Mutating a nanobody against Arcobacteraceae FtsZ

The target was a 111-residue sequence, possibly a single domain, from Arcobacteraceae FtsZ, the tubulin-like protein of bacterial cell division.

Target sequence: MKSYIEVNDEDYKYILAKGGRIERILLTFSKDDIADVVFKPIMNDLKQAKGVLINFIIPNEHLNIGDLEKFMIKINEIVPIDTVIIFGVYYDDLKVETFKCDMIISGLPEN

Starting nanobody: DVQLVESGGGLVQPGGSLRLSCAASESSFRWPNLAWYRQGPGEQRELVAVIRSFGIVKYADSVKGRFTISRDNAKNMVYLLMSNLRPEDTAVYYCNRPEENPWGQGTQVTVSS

In silico complex, binder last:
């Protein structure tokens, strides 16, 4: 899988070093749909996160960094000021009409 | 990895302005989260502003509307423009990745008549 922005091992170490409970989730969204329904399942976790690592998976032919910016603005509004957010951007050689993000959320309190 | 050096502090009257600078040793967008912290006399270090990917910023409530964080990637610089300064803004100001060690020497800001 070809990357536009690569997340390396040190980035993973940094996010995982936040400790606590760690959740991983795959979200799928359209470039035009950043509605609350996409974030609702993870809203409470994001509000308590110390680290968020996001790998975006996007179609080769339709890179629009502005669509990713909208997603990142929403995350920034939800997370605490001291939350570390790291992201990567990877192309999908199979044409995909939607965007995916593979998200790791760390530093969560115990259930 | 990246060395961060703070500068621009000084003595200023209440209501005044200062611009702090943070110089990075290399041009790298691999630092998507850079922050300004401050530590007042006898206080714990607190985060006051963060700049994230796409230039997205967030501020502590105590400085919102008065401080502006910005980044100039061409010069490997991050800035903190502080306006309408108050005596309680007196502190040593530090630039770092959120909760990353080690810390630099910082730059002293003193707001006093």
């Amino acid at each position: 899988m070809k990357s536009y922005i690569e997340v390396n091992d040190e980035d993973y170490k940094y996010i995982l070093a936040k400790g606590g409970r760690i959740e991983r989730i795959l979200l799928t969204f359209s470039k035009d749909d950043i509605a609350d329904v996409v974030f609702k399942p993870i809203m409470n976790d994001l509000k308590q996160a110390k680290g968020v690592l996001i790998n975006f998976i996007i179609p080769n032919e339709h890179l629009n960094i502005g669509d990713l910016e909208k997603f990142m603005i929403k995350i920034n509004e939800i997370v605490p000021i001291d939350t570390v957010i790291i992201f990567g951007v990877y192309y999908d050689d199979l044409k995909v009409e939607t965007f995916k993000c593979d998200m790791i959320i760390s530093g969560l309190p115990e259930n | 990895d990246v060395q961060l050096v703070e500068s621009g502090g000084g003595l200023v009257q209440p209501g005044g302005s200062l611009r702090l600078s943070c110089a990075a040793s290399e041009s790298s967008f691999r630092w998507p989260n850079l922050a300004w912290y401050r530590q007042g006399p006898g206080e714990q270090r607190e985060l006051v502003a963060v700049i994230r990917s796409f230039g997205i910023v967030k501020y502590a409530d105590s400085v919102k509307g008065r401080f502006t964080i910005s980044r100039d990637n061409a010069k490997n610089m991050v800035y903190l423009l502080m306006s309408n300064l108050r005596p309680e803004d007196t502190a040593v100001y530090y630039c770092n990745r959120p909760e990353e060690n080690p810390w630099g020497q910082g730059t002293q800001v003193t707001v006093s008549s």

The site comprised the target's helical surface from Ile65 to Ile78, a loop from Val79 to Thr83 and a strand from Val84 to Phe87, with helical Tyr14 alongside. Numbering runs sequentially along each chain and follows no antibody scheme. All structures and binding effects here were computed, and would need confirming by experiment. Each design was built on and compared with the parent, the best design up to that point.

1. The model suggested that F54K left affinity far lower than before. In CDR2, Phe54 had rested against target Ile65, Leu68, Glu69, Met72 and Phe87, whereas the lysine variant could not be placed reliably. Burying a charge in this mostly hydrophobic patch was probably costly, even with Glu69 nearby.

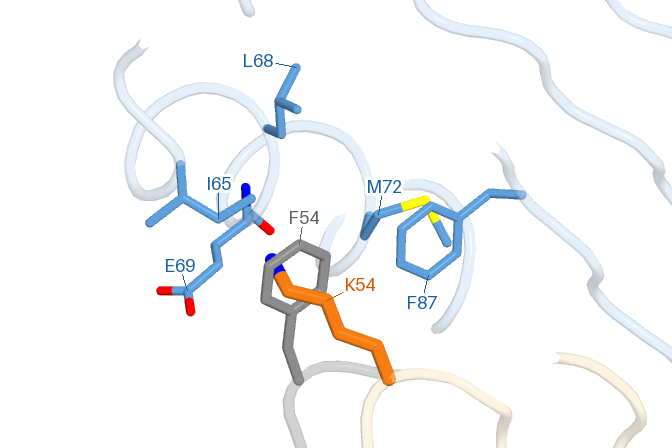
F54K beside target Ile65, Leu68, Glu69, Met72 and Phe87, with the old side chain gray, the new one orange and target residues blue. Here and below, any dashes link polar atoms that lie close in one sampled model; only those that persist from model to model count as bonds in the text.

2. The F29L/R52S variant's affinity was estimated to be far below the parent's, and its binding mode was uncertain. Phe29 in CDR1 had contacted target Ile5. Arg52 in CDR2 had lain against target Ile85 and hydrogen-bonded to Asn76 and the backbone of Pro80, Ile81 and Thr83. Serine is too short to span that network, although F29L may also have contributed.

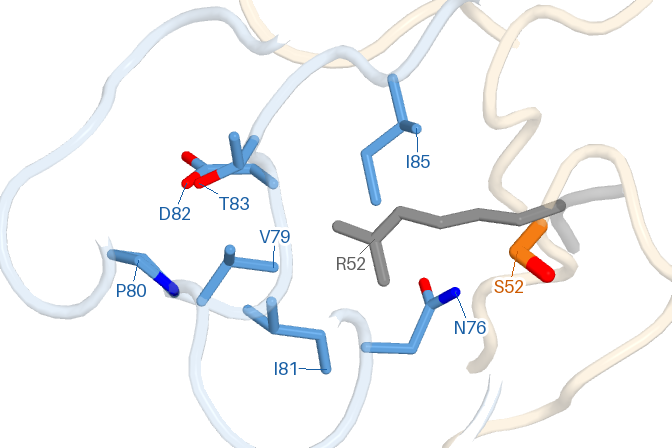
R52S near target Asn76, Pro80, Ile81, Thr83 and Ile85.

3. In the V57L variant, predicted recognition of the target was much poorer, with no dependable placement. Val57 in CDR2 had hydrogen-bonded to target Asn76 through its own backbone, which leucine could also offer. The contacts therefore did not explain the loss; perhaps β-branched valine helped maintain the local conformation.

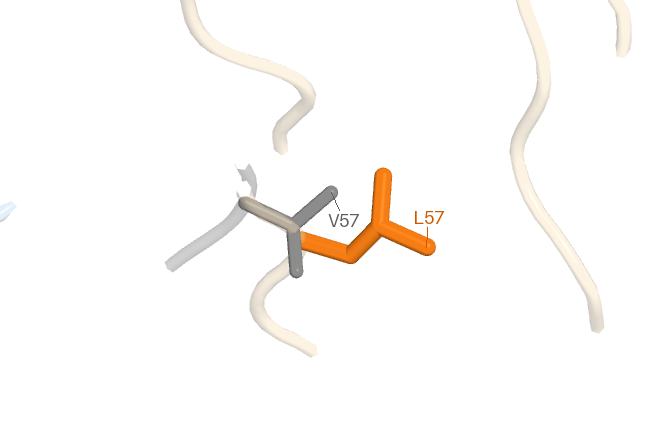
V57L, with no target residue close enough to be drawn.

4. Together, K58Y and Y59I in CDR2 lowered modelled affinity sharply and left the complex ill defined. Lys58 had lain along target Ile81 and donated hydrogen bonds to the backbone of Asn76 and Val79, while Tyr59 only grazed Ile81. A rigid ring would struggle to mimic lysine's flexible reach, but the two mutations were not separated.

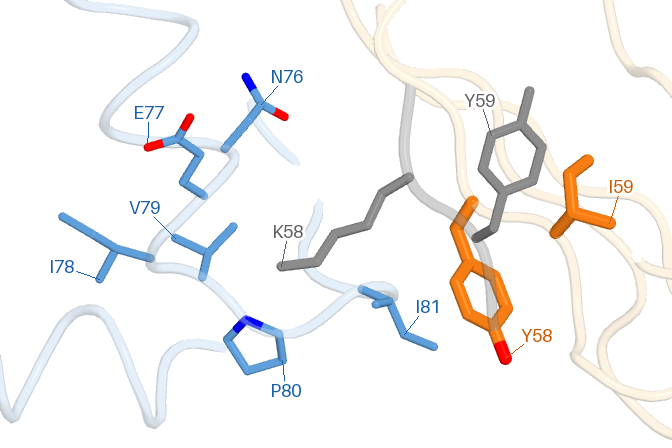
K58Y and Y59I near target Asn76, Val79 and Ile81.

5. For N33Y with I56N, estimated affinity was far below the parent's, and no convincing arrangement emerged. Asn33 in CDR1 had contacted target Val84 and Ile85, hydrogen-bonding to the latter's backbone. Ile56 in CDR2 had covered target Met72, Ile73 and Asn76. Crowding the strand with tyrosine or putting an amide on the greasy helix face could each have been responsible.

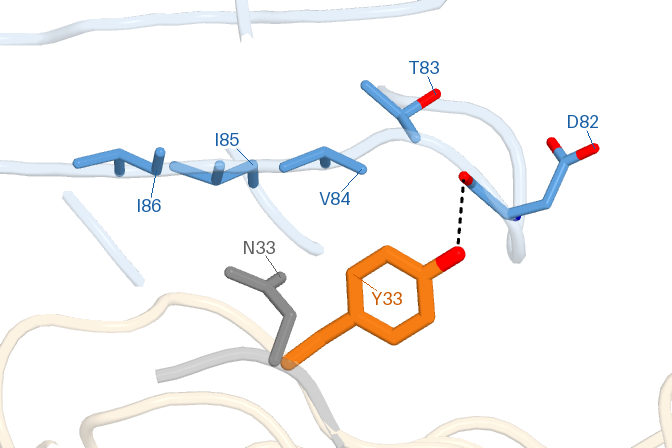
N33Y beside target Val84, Ile85 and Ile86.

6. In the I56L variant, predicted recognition was better, and this design became the parent. Leucine met the same target residues, Met72, Ile73 and Asn76, while binder Lys58 gained a hydrogen bond to the backbone of target Glu77. Moving the side-chain branch outward may have let CDR2 settle more comfortably against the helix.

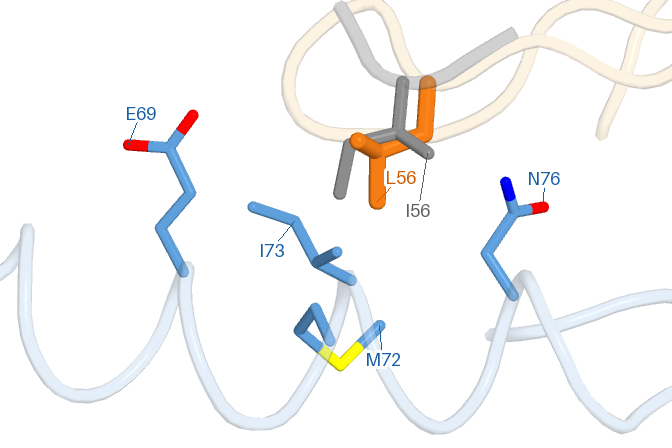
I56L against target Met72, Ile73 and Asn76.

7. The model suggested that F54H with L56I left affinity far lower, without a trustworthy binding mode. Binder Phe54 and Leu56 had together covered the target helix from Ile65 to Asn76. Isoleucine at 56 had supported a defined complex in the starting design, so the likelier difficulty was histidine, a smaller and more polar ring than phenylalanine.

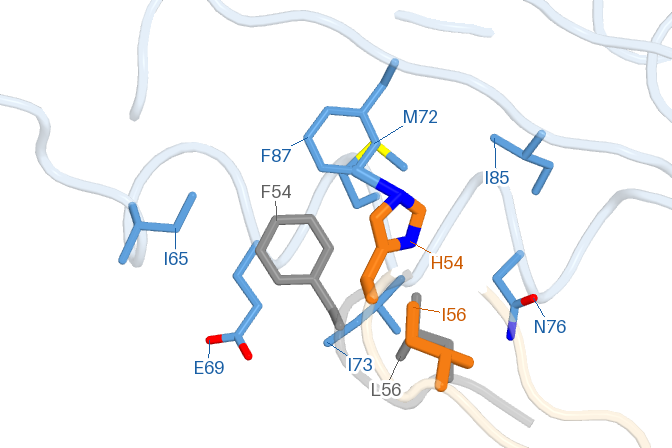
F54H and L56I near target Ile65, Met72, Ile73 and Phe87.

8. The N33S/R52H variant's affinity was estimated to be far below the parent's, and its position was unresolved. Binder Asn33 had contacted target Val84, and Arg52 had tied the target's helix to its loop. Histidine lacks arginine's reach and spread of hydrogen-bond donors, a plausible cause, though the shortening at 33 could not be excluded.

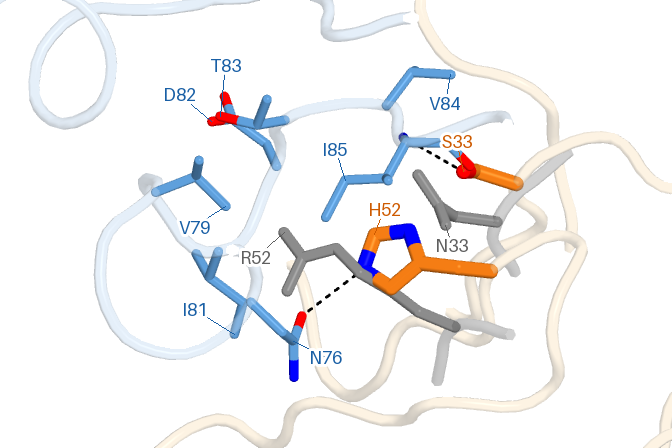
R52H and N33S near target Asn76, Ile81, Thr83, Val84 and Ile85.

9. With F54G and E100M, predicted recognition was much poorer. Gly54 merely brushed target Phe87, giving up the ring's contacts with Ile65, Glu69 and Met72. In CDR3, Met100 lay against target Tyr14 as Glu100 had. The vacated hydrophobic patch was the more evident defect, although both mutations could have mattered.

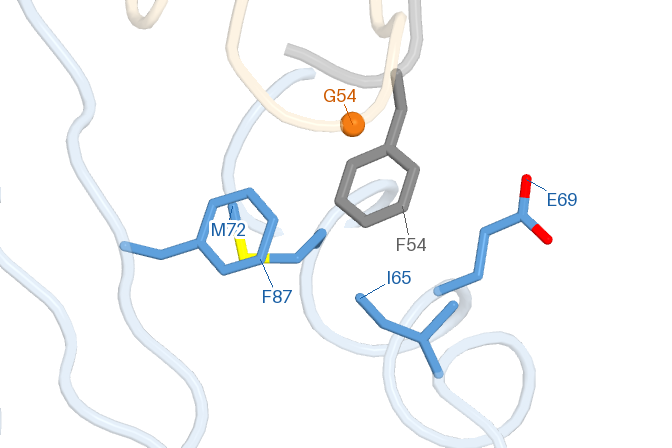
F54G facing target Ile65, Glu69, Met72 and Phe87.

10. The model suggested that K58E weakened binding greatly, leaving no reliable complex. Binder Lys58 had donated hydrogen bonds to the backbone of target Asn76, Glu77 and Val79, where the helix ends. Exposed carbonyls at a helix C-terminus favor a positive donor, and a carboxylate would probably be repelled.

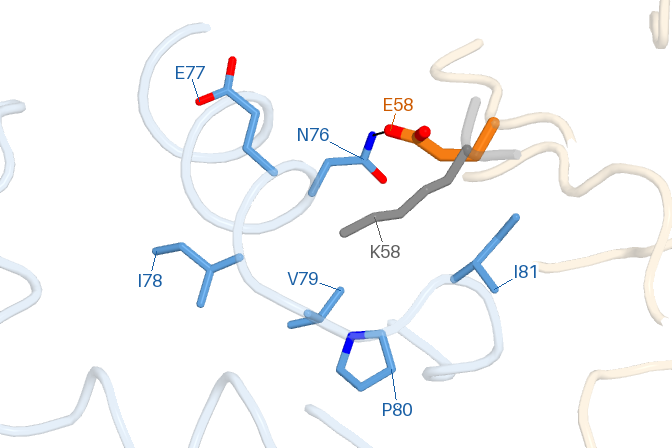
K58E near target Asn76, Glu77, Val79 and Ile81.

11. With P98E and E99M in CDR3, estimated affinity was close to the parent's, and the parent was kept. Glu98 preserved proline's contact with target Val84 and its backbone hydrogen bond to Tyr14. Met99 traded a salt bridge with target Lys18 for contacts with Glu10 and Tyr14, including a backbone hydrogen bond to the latter. Binder Asn33 lost touch with Val84. Gains and losses may have cancelled.

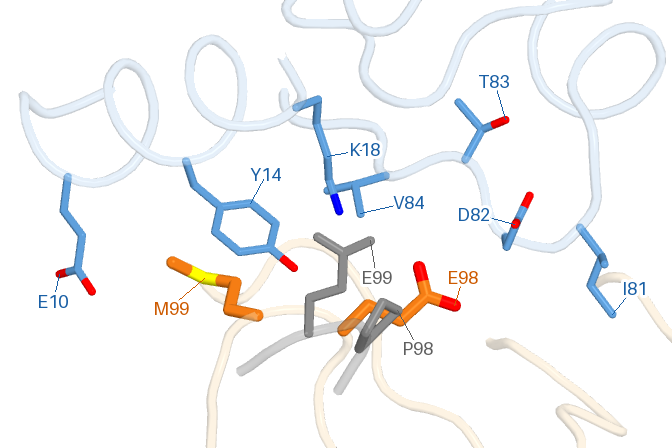
P98E and E99M near target Glu10, Tyr14, Lys18 and Val84.

12. In the W31N/K58H variant, predicted recognition was poorer. In CDR1, Trp31 had only skimmed target Asp11, whereas Asn31 reached Tyr14 and Ile86. Binder His58 rested on target Pro80 and Ile81 but made none of lysine's hydrogen bonds. The new contacts apparently did not compensate, though neither mutation was tested alone.

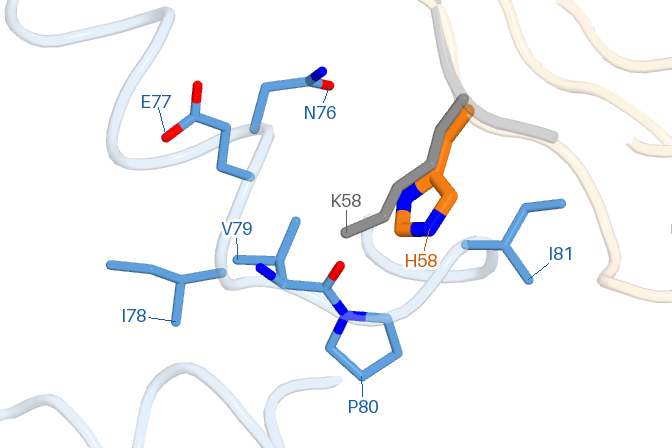
K58H near target Asn76, Glu77, Val79, Pro80 and Ile81.

13. The model suggested that F54D left affinity far lower, and the variant had no well-supported placement. Aspartate would withdraw the binder's ring from target Ile65, Met72 and Phe87 and bring a negative charge near Glu69. Since lysine had also fared badly, lost hydrophobic bulk seemed the common cause.

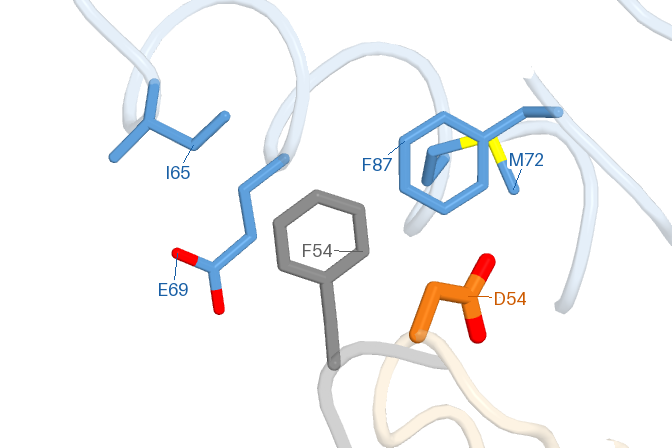
F54D laid onto the earlier design's pose, near target Ile65, Glu69, Met72 and Phe87.

14. The S53F/Y59W variant's affinity was estimated to be far below the parent's. In CDR2, Phe53 contacted target Phe87 as serine had, and Trp59 remained marginal to target Ile81. These contacts left the drop unexplained; the extra bulk reached no new partners and may have strained the loop.

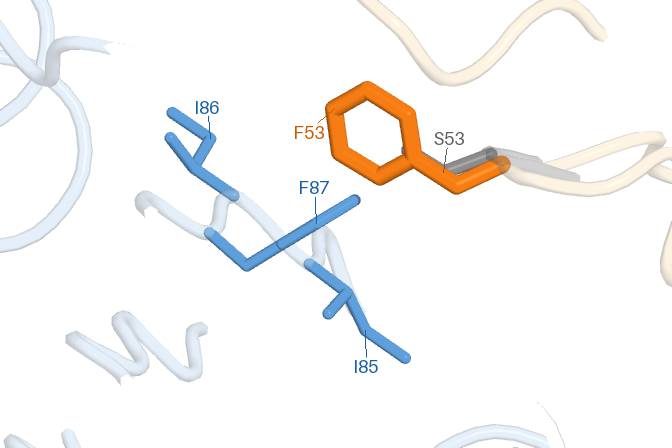
S53F beside target Ile85, Ile86 and Phe87.

15. With L56P and Y59F, predicted recognition was much poorer and the binding mode doubtful. Proline would shrink the binder's cover over target Met72, Ile73 and Asn76 and constrain the backbone beside Val57. Removing the hydroxyl of Tyr59, at the fringe of target Ile81, looked milder but was not tested separately.

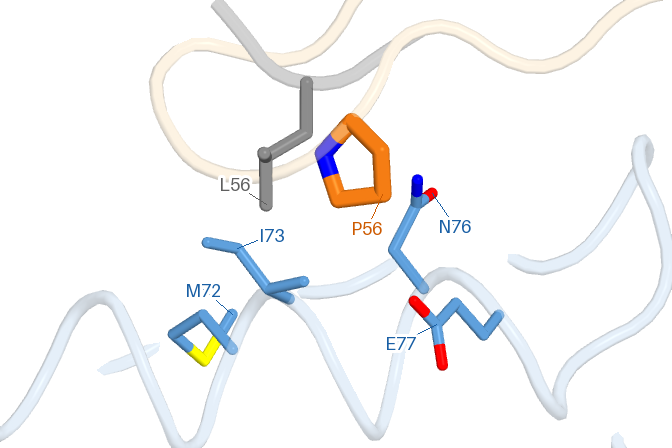
L56P laid onto the earlier design's pose, near target Met72, Ile73 and Asn76.

16. The model suggested that P98L with E99G left affinity higher than before, and this design became the parent, retaining Leu56. Binder Leu98 kept the contact with target Val84 and added Asp82, but lost the backbone hydrogen bond to Tyr14. Gly99 gave up the salt bridge to target Lys18 and had no persistent partner. Better packing or a freer CDR3 could account for the gain, which belonged to the pair.

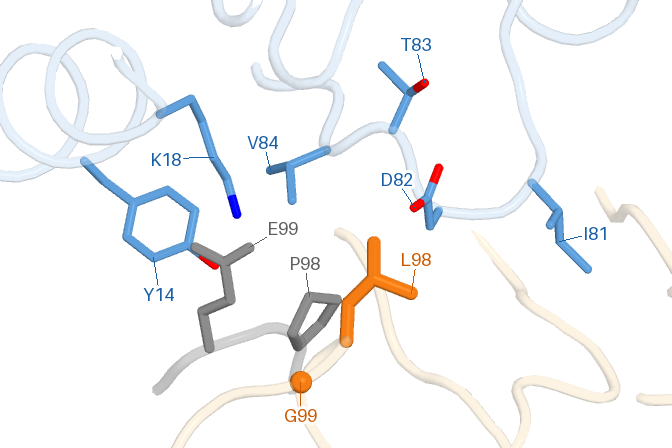
P98L and E99G near target Tyr14, Lys18, Asp82 and Val84.

17. The S53F/K58L variant's affinity was estimated to be far below the parent's, with no credible placement. Leucine at binder position 58 might still meet target Ile81, but its side chain could not hydrogen-bond to the helix end. Phenylalanine again replaced the small Ser53 beside target Phe87, so the blame could not be assigned.

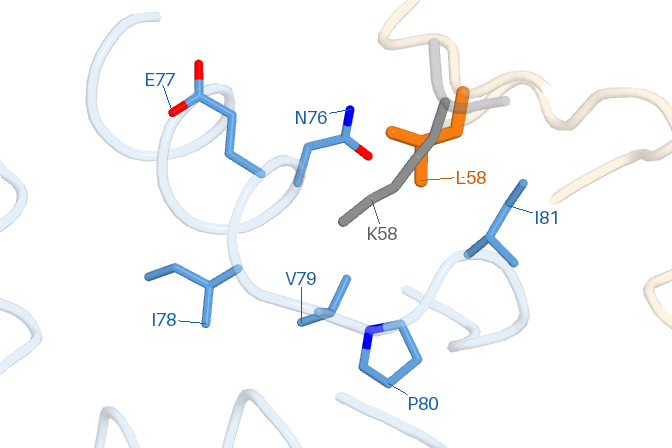
K58L near target Asn76, Glu77, Val79 and Ile81.

18. In the L56F variant, predicted recognition was much poorer. The ring kept target Met72 and Ile73 but exchanged Asn76 for Glu69, while binder Phe54 lost its own contact with Glu69. Two neighboring rings probably competed for the same stretch of helix, so hydrophobicity alone did not suffice at 56.

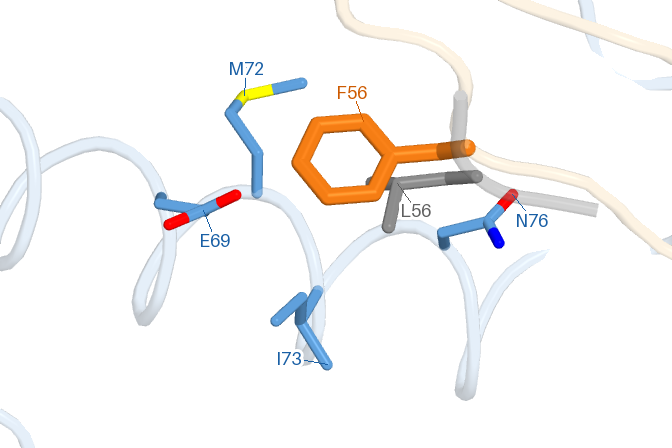
L56F against target Glu69, Met72, Ile73 and Asn76.

19. The model suggested that L98W left affinity lower than before. Tryptophan retained target Val84 but contacted Tyr14 in place of Asp82, and binder Asn33 came away from Val84. The indole may have been too bulky here, although the same Asn33 contact had been lost without a net predicted cost in design 11.

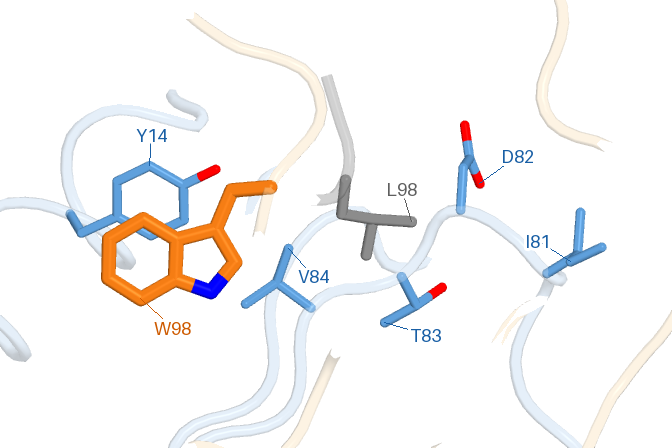
L98W near target Tyr14, Asp82 and Val84.

The best design overall was design 16, carrying I56L, P98L and E99G. Its predicted binding was far better than that of the starting nanobody, with moderate confidence in the modelled interface.

Final sequence: DVQLVESGGGLVQPGGSLRLSCAASESSFRWPNLAWYRQGPGEQRELVAVIRSFGLVKYADSVKGRFTISRDNAKNMVYLLMSNLRPEDTAVYYCNRLGENPWGQGTQVTVSS

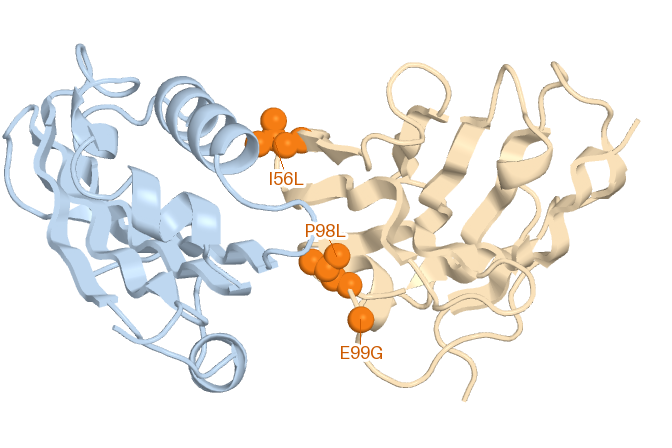
The final complex, with the target pale blue, the binder pale orange and side chains that differ from the start as orange spheres.

The predictions favored an interface carried by CDR2. Binder position 54 needed a large nonpolar ring over target Ile65, Met72 and Phe87, and position 56 a medium aliphatic chain, preferably leucine, over Met72 and Ile73. Long, positive hydrogen-bond donors suited the exposed backbone of the target's helix end and loop, as supplied by binder Lys58 and Arg52, though the latter was only changed alongside other mutations. Binder Val57 was best left alone, and compact Asn33 and Ser53 were retained against the target strand. CDR3 was more tolerant, with Leu98 and Gly99 favored together beside target Asp82 and Val84.

The predictions argued against charged, polar or tiny residues at binder position 54, an acid at 58 and large aromatics at 56 or 98. On evidence from paired mutations only, they also discouraged shortening Arg52, enlarging Ser53 and replacing Lys58 with neutral residues.